# Side-chain replacements in a nanobody designed against NADH dehydrogenase 1 alpha subunit 2

The target was NADH dehydrogenase [ubiquinone] 1 alpha subcomplex subunit 2, from Protostomia.

Target sequence: MAANAAKALRFGPRLKELRIHLCQKTPASQGVREFIETHYVPVKQSNPNFPILIRECSDIQPRVWARYEFGQESSSSLSNLSKDEVMKVVTQMATA

Starting nanobody, numbered sequentially along the chain: EVQLVESGGGLVQAGGSLRLSCVASGITIEDHIMAWYRQPPGNERDWVATIFEDFTFYADSVKGRFTVSRDNAKNTLYLQMNSLEPEDTATYYCWDNTDNIWGQGTLVTVSS

Backbone model:
Amino acid sequence: MAANAAKALRFGPRLKELRIHLCQKTPASQGVREFIETHYVPVKQSNPNFPILIRECSDIQPRVWARYEFGQESSSSLSNLSKDEVMKVVTQMATA
Amino acid sequence: EVQLVESGGGLVQAGGSLRLSCVASGITIEDHIMAWYRQPPGNERDWVATIFEDFTFYADSVKGRFTVSRDNAKNTLYLQMNSLEPEDTATYYCWDNTDNIWGQGTLVTVSS
């Protein structure tokens, strides 16, 4: 665990749920898999009571969904993004 | 003690500009995820902007008019607000996402 692992991304006041779908093997999901390997545990530790739903399915294009207050939702494609680009998208959606 | 103190709010006419500052003490914010939120009178707190490393993100309502930045030497987060409109009237809050610390806010009033 890096020295600053406890300072990982916190979800903003409006976010209620984050869902990530990916494929366990395809190149399109490589960055998402790397993001999860690197960041899931620190992010969960910073947000222990928030649902983070990770689902792996065959042959799907990777995508993230955010559910906010009052039933509002948004989503974004993670296809072919690098690990750092995935972190950028997740940071934007989680703090919105 | 650890705190964030916002300043730079005030009364400004529509079309004007303000620069808000958020000075951190007791912590270093250089590598932190930092954000600005605002709470219009009688309304919920809304997201304005987020900065992480050299990435910046903006609510659609402020894109092109507001710029978030930081000065690591001064341990300060900024929000440059241009082309202000009455709908921008709110108390503006600085948030250190990484440490989960909020400032107490600075009031911005935009008159027509």

All structures were computed, and the effect of each replacement was inferred from a predicted interface rather than measured.

1. The first variant was I33→W, made in the starting nanobody, which served as the parent sequence. In CDR1, I33 had rested against target L9 and T91, linking a loop near the target's N-terminus with a helix near its C-terminus. The variant's predicted binding fell far below that of the parent sequence. No reliable complex emerged, possibly because the indole ring was too large for the space between these two segments.

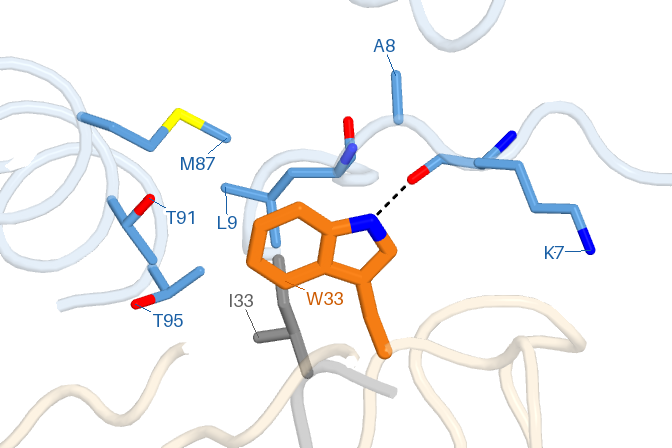
Binder replacement I33→W near target L9, M87 and T91, with the old side chain in gray, the new one in orange and target residues in blue. Each close-up shows one of several predicted models, with close polar atoms joined by dashes; only those that persist from model to model count as bonds in the text.

2. I33→F put a smaller aromatic ring in place of the same isoleucine, again beside target L9 and T91. With this replacement, the target was predicted to find the nanobody a much looser partner. The model could not settle on a binding mode. Taken with the tryptophan result, this suggested that the site suited a compact, branched aliphatic group better than a flat ring.

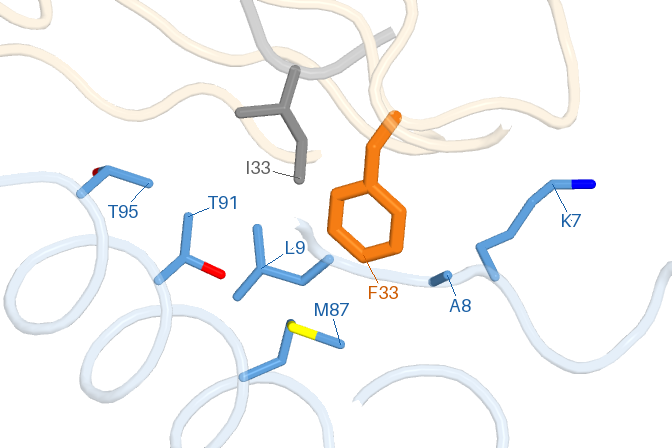
Binder replacement I33→F beside target L9, M87 and T91.

3. N97→Y + D99→W altered two polar residues of CDR3. N97 had lain against target R10 and hydrogen-bonded to its backbone, whereas D99 had only grazed target K7 and R10. As a variant of the parent sequence, this was a far weaker binder in the prediction, and its placement was uncertain. Loss of the asparagine's hydrogen bond, crowding by the rings or removal of a negative charge near basic residues could each have contributed.

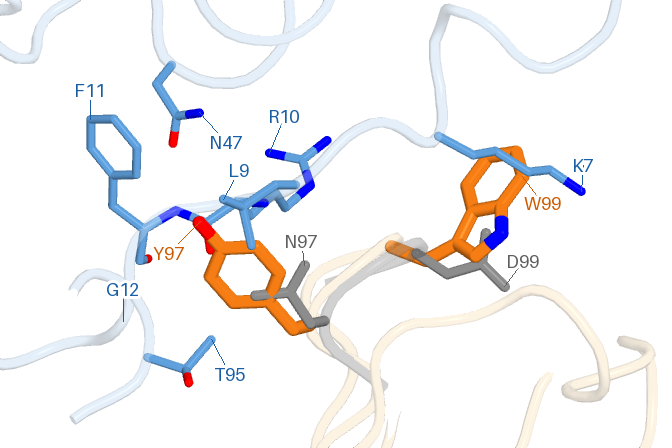
Binder replacements N97→Y + D99→W with target K7, L9, R10 and F11.

4. F57→L exchanged an aromatic CDR2 residue for an aliphatic one. The phenyl ring had lain across K88 and Q92, one turn apart on the target helix. With leucine, the modelled association deteriorated sharply, and no dependable contacts could be assigned. Lysine and glutamine both have methylene stems that can pack against a ring face, and the shorter leucine probably covered them less well.

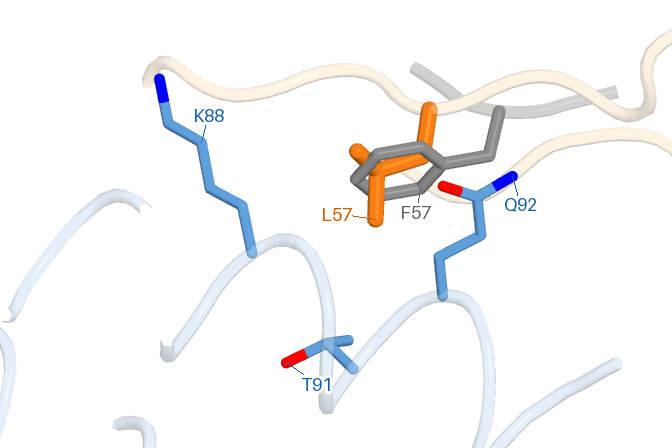
Binder replacement F57→L alongside target K88, T91 and Q92.

5. The binder was changed by T98→G, which removed a CDR3 side chain that had leaned on target K7. What followed for predicted binding was impairment. The position of the nanobody became uncertain. Glycine offered no side-chain contact and allows more backbone conformations than other residues, so it may have loosened the loop that presented the neighboring N97.

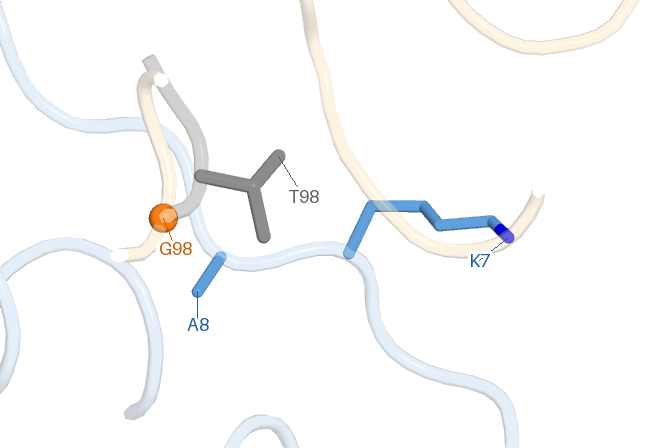
Binder replacement T98→G next to target K7 and A8.

6. T50→K + F57→H changed two CDR2 residues facing the target helix. T50 had formed a hydrogen bond with target T95, and F57 had covered target K88 and Q92. By the model's estimate, the pair left the nanobody binding much less tightly, with no trustworthy arrangement of the chains. A long, charged lysine may have fitted poorly where two threonines had met, and histidine offered a smaller, more polar ring, but the two effects could not be separated.

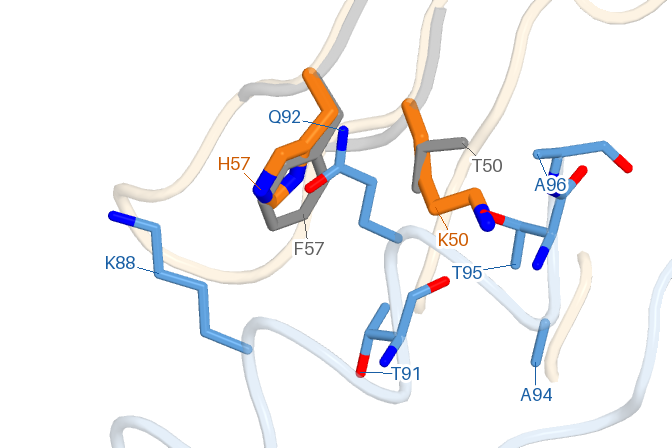
Binder replacements T50→K + F57→H with target K88, T91, Q92 and T95.

7. N100→Y enlarged a CDR3 residue that had touched target R10. The variant's computed binding paralleled that of the parent sequence. Y100 still lay against R10 and added a hydrogen bond to the backbone of target F11, while binder Y37 reached target R14 and the backbone of binder T98 bonded to R10. On the helix, however, binder I33 lost contact with target T91, and binder W47 and T50 lost their packing and hydrogen bond, respectively, with target T95. Gains on the loop apparently offset losses on the helix, and the replacement was not kept.

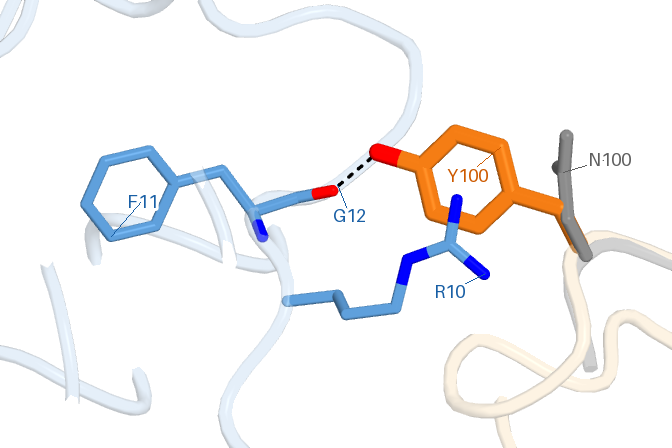
Binder replacement N100→Y with target R10, F11 and G12.

8. W95→L reduced a large CDR3 side chain that had been seated against target G12 and P13. The target was expected to find this nanobody a far looser partner. The prediction gave no credible docking. Glycine leaves the backbone exposed and proline packs well against aromatic faces, so this stretch of loop probably needed a broad, flat surface that leucine could not supply.

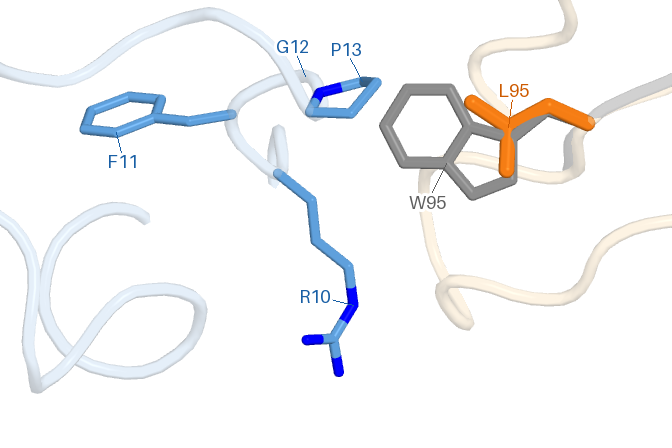
Binder replacement W95→L against target R10, F11, G12 and P13.

9. N100→V placed a small hydrophobic group where the asparagine had met target R10. Relative to the parent sequence, it was a weaker binder in the model, and its contacts could not be established. Size alone was an unlikely cause, since the larger tyrosine had been tolerated. Asparagine and tyrosine both carry a polar group, and valine's lack of one may have mattered beside an arginine.

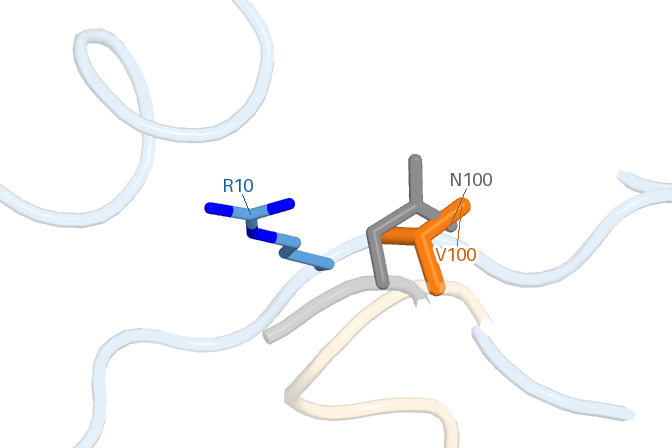
Binder replacement N100→V near target R10.

10. F57→M substituted a flexible thioether chain for the ring that had spanned target K88 and Q92. The predicted association deteriorated, though less steeply than with leucine. The geometry of the complex remained in doubt. Methionine's greater reach may have recovered some of the packing, but neither non-aromatic side chain matched phenylalanine, which implied that shape mattered here as well as hydrophobicity.

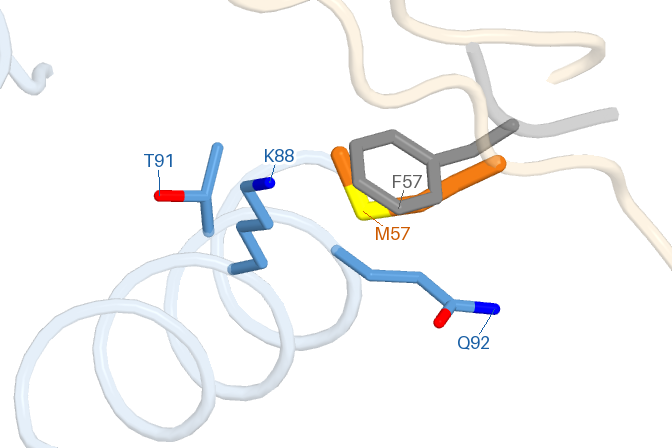
Binder replacement F57→M facing target K88, T91 and Q92.

11. The nanobody was changed by H32→Y + N97→K. H32, in CDR1, had made no persistent contact with the target, while N97 had packed against target R10 and bonded to its backbone. The computed result was severe impairment, without a well-defined complex. Lysine removed the amide and brought a positive charge toward target K7 and R10, a plausible cause, although an indirect effect of Y32 could not be excluded.

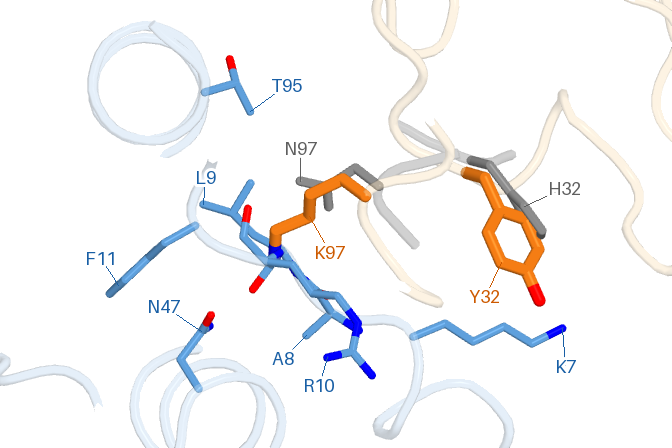
Binder replacements H32→Y + N97→K with target K7, A8, L9 and R10.

12. N97→Y + N100→S replaced both CDR3 asparagines that had flanked target R10, including the one bonded to its backbone. This probably left the nanobody binding far less tightly, according to a prediction that could not place it with any assurance. All three variants lacking N97 had now fared very poorly. That pointed to its backbone hydrogen bond as an anchor, though each variant had also carried a second replacement.

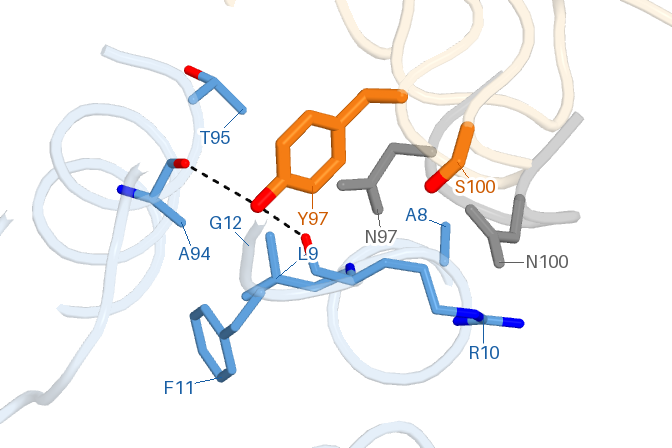
Binder replacements N97→Y + N100→S around target L9, R10 and F11.

13. T50→N exchanged one small polar CDR2 residue for another, at the site of the hydrogen bond to target T95. The variant greatly underperformed the parent sequence in predicted binding. No convincing interface was obtained. Asparagine can also form hydrogen bonds, but its polar atoms lie farther from the backbone and it lacks threonine's methyl group, so the contact seemed to depend on close geometric fit.

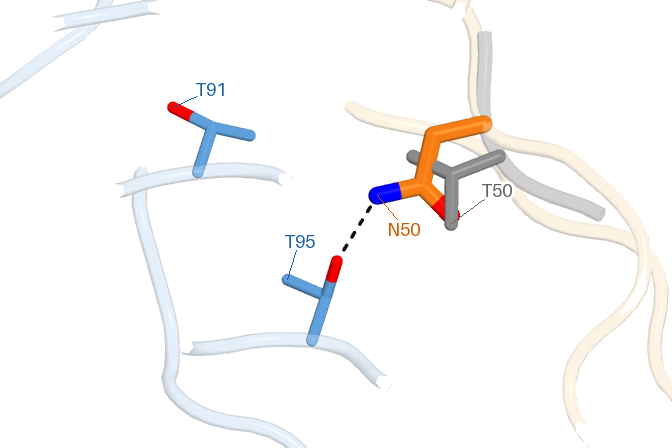
Binder replacement T50→N opposite target T91 and T95.

14. F52→M replaced the CDR2 ring that had pressed on M87 and T91 of the target helix. With methionine there, the target was predicted to find the nanobody a tighter partner. M52 kept the contact with T91 and met target K88 in place of M87, and the backbone of binder T98 gained a hydrogen bond to target R10. The flexible chain may have followed the helix surface more closely and allowed CDR3 to settle against the loop. This variant became the parent sequence.

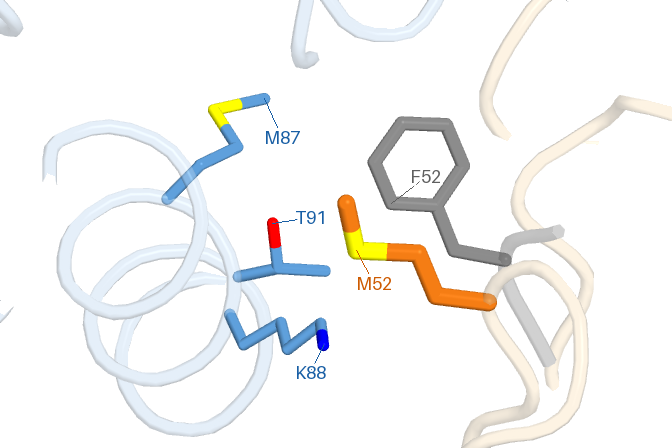
Binder replacement F52→M among target M87, K88 and T91.

15. T98→N + N100→D was made in the parent sequence carrying M52. There, T98 had bonded to target R10 through its own backbone, and N100 had rested against the same arginine. The variant was a stronger predicted binder. N98 only brushed target K7 and R10, and D100 retained the packing on R10, so the contacts did not account for the gain. Attraction between the new carboxylate and the basic loop was a reasonable explanation, but neither replacement was tried alone. Both were carried forward.

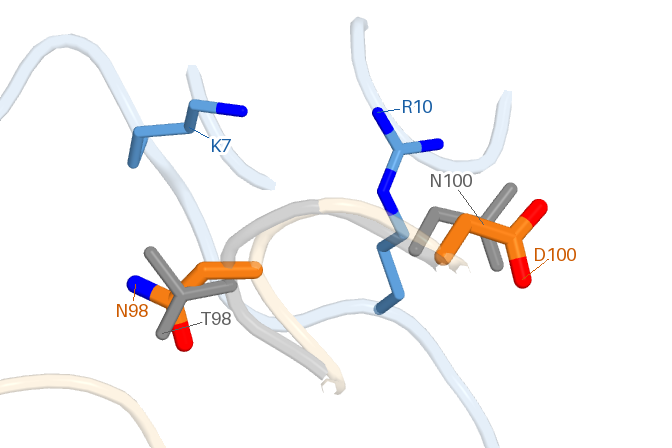
Binder replacements T98→N + N100→D beside target K7 and R10.

16. F55→T, added to the parent sequence with M52, N98 and D100, replaced a CDR2 ring that had lain against target K88. The modelled association improved. T55 preserved the packing and also formed a hydrogen bond with K88. The threonine probably suited both the nonpolar stem and the charged tip of the lysine, and the replacement was retained.

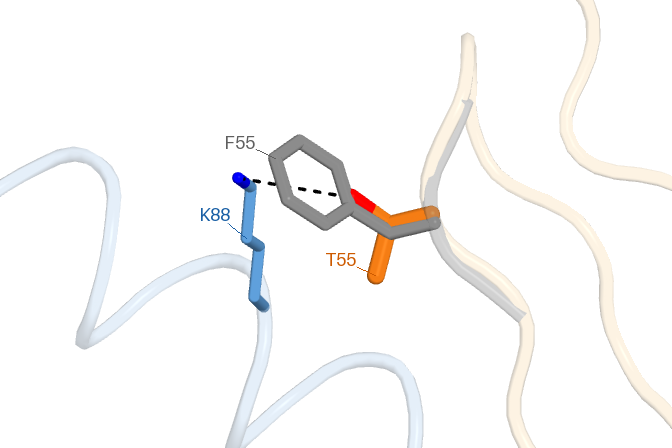
Binder replacement F55→T next to target K88.

The best design overall carried F52→M + F55→T + T98→N + N100→D. Its predicted binding was far better than that of the starting nanobody, and its interface was modelled with confidence. In this complex, D100 formed a salt bridge with target R10, N98 bonded to the backbone of target K7, and M52 touched target M87 as well as K88 and T91.

Final nanobody: EVQLVESGGGLVQAGGSLRLSCVASGITIEDHIMAWYRQPPGNERDWVATIMEDTTFYADSVKGRFTVSRDNAKNTLYLQMNSLEPEDTATYYCWDNNDDIWGQGTLVTVSS

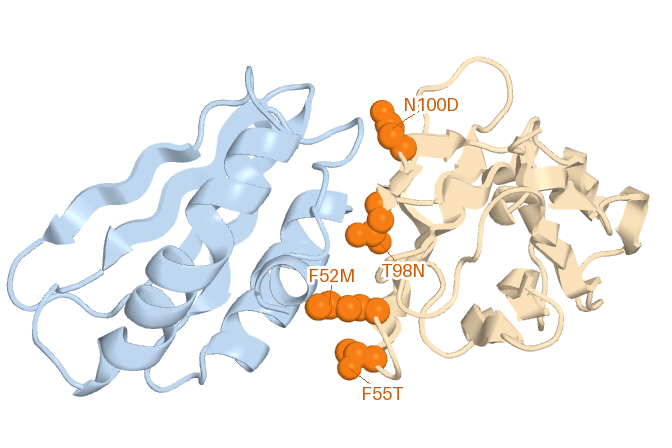
The whole final complex, with the target in pale blue, the binder in pale orange and the side chains that differ from the start as orange spheres.

The predictions favored a binder that held the target's N-terminal loop and C-terminal helix together. Along the helix, they favored a branched aliphatic residue at binder position 33 between target L9 and T91, threonine at 50 for target T95, flexible methionine at 52, a small hydrogen-bonding residue at 55 for target K88, and phenylalanine at 57 across target K88 and Q92. Along the loop, they favored tryptophan at binder position 95 near target G12, asparagine at 97 for the backbone of target R10, and asparagine at 98 combined with aspartate at 100 beside the basic side chains. The binder's framework residues Y37 and W102 against target P13, and W47 against target T95 and A96, completed the modelled interface but were never varied.

The predictions disfavored aromatic rings at binder position 33, leucine or methionine at 57, leucine at 95, asparagine at 50, glycine at 98 and valine at 100. Lysine at 50 and departures from asparagine at 97 also appeared unfavorable, although they were seen only in combinations. Added bulk brought no predicted benefit, and extra contacts on the loop did not help when they came at the expense of the helix.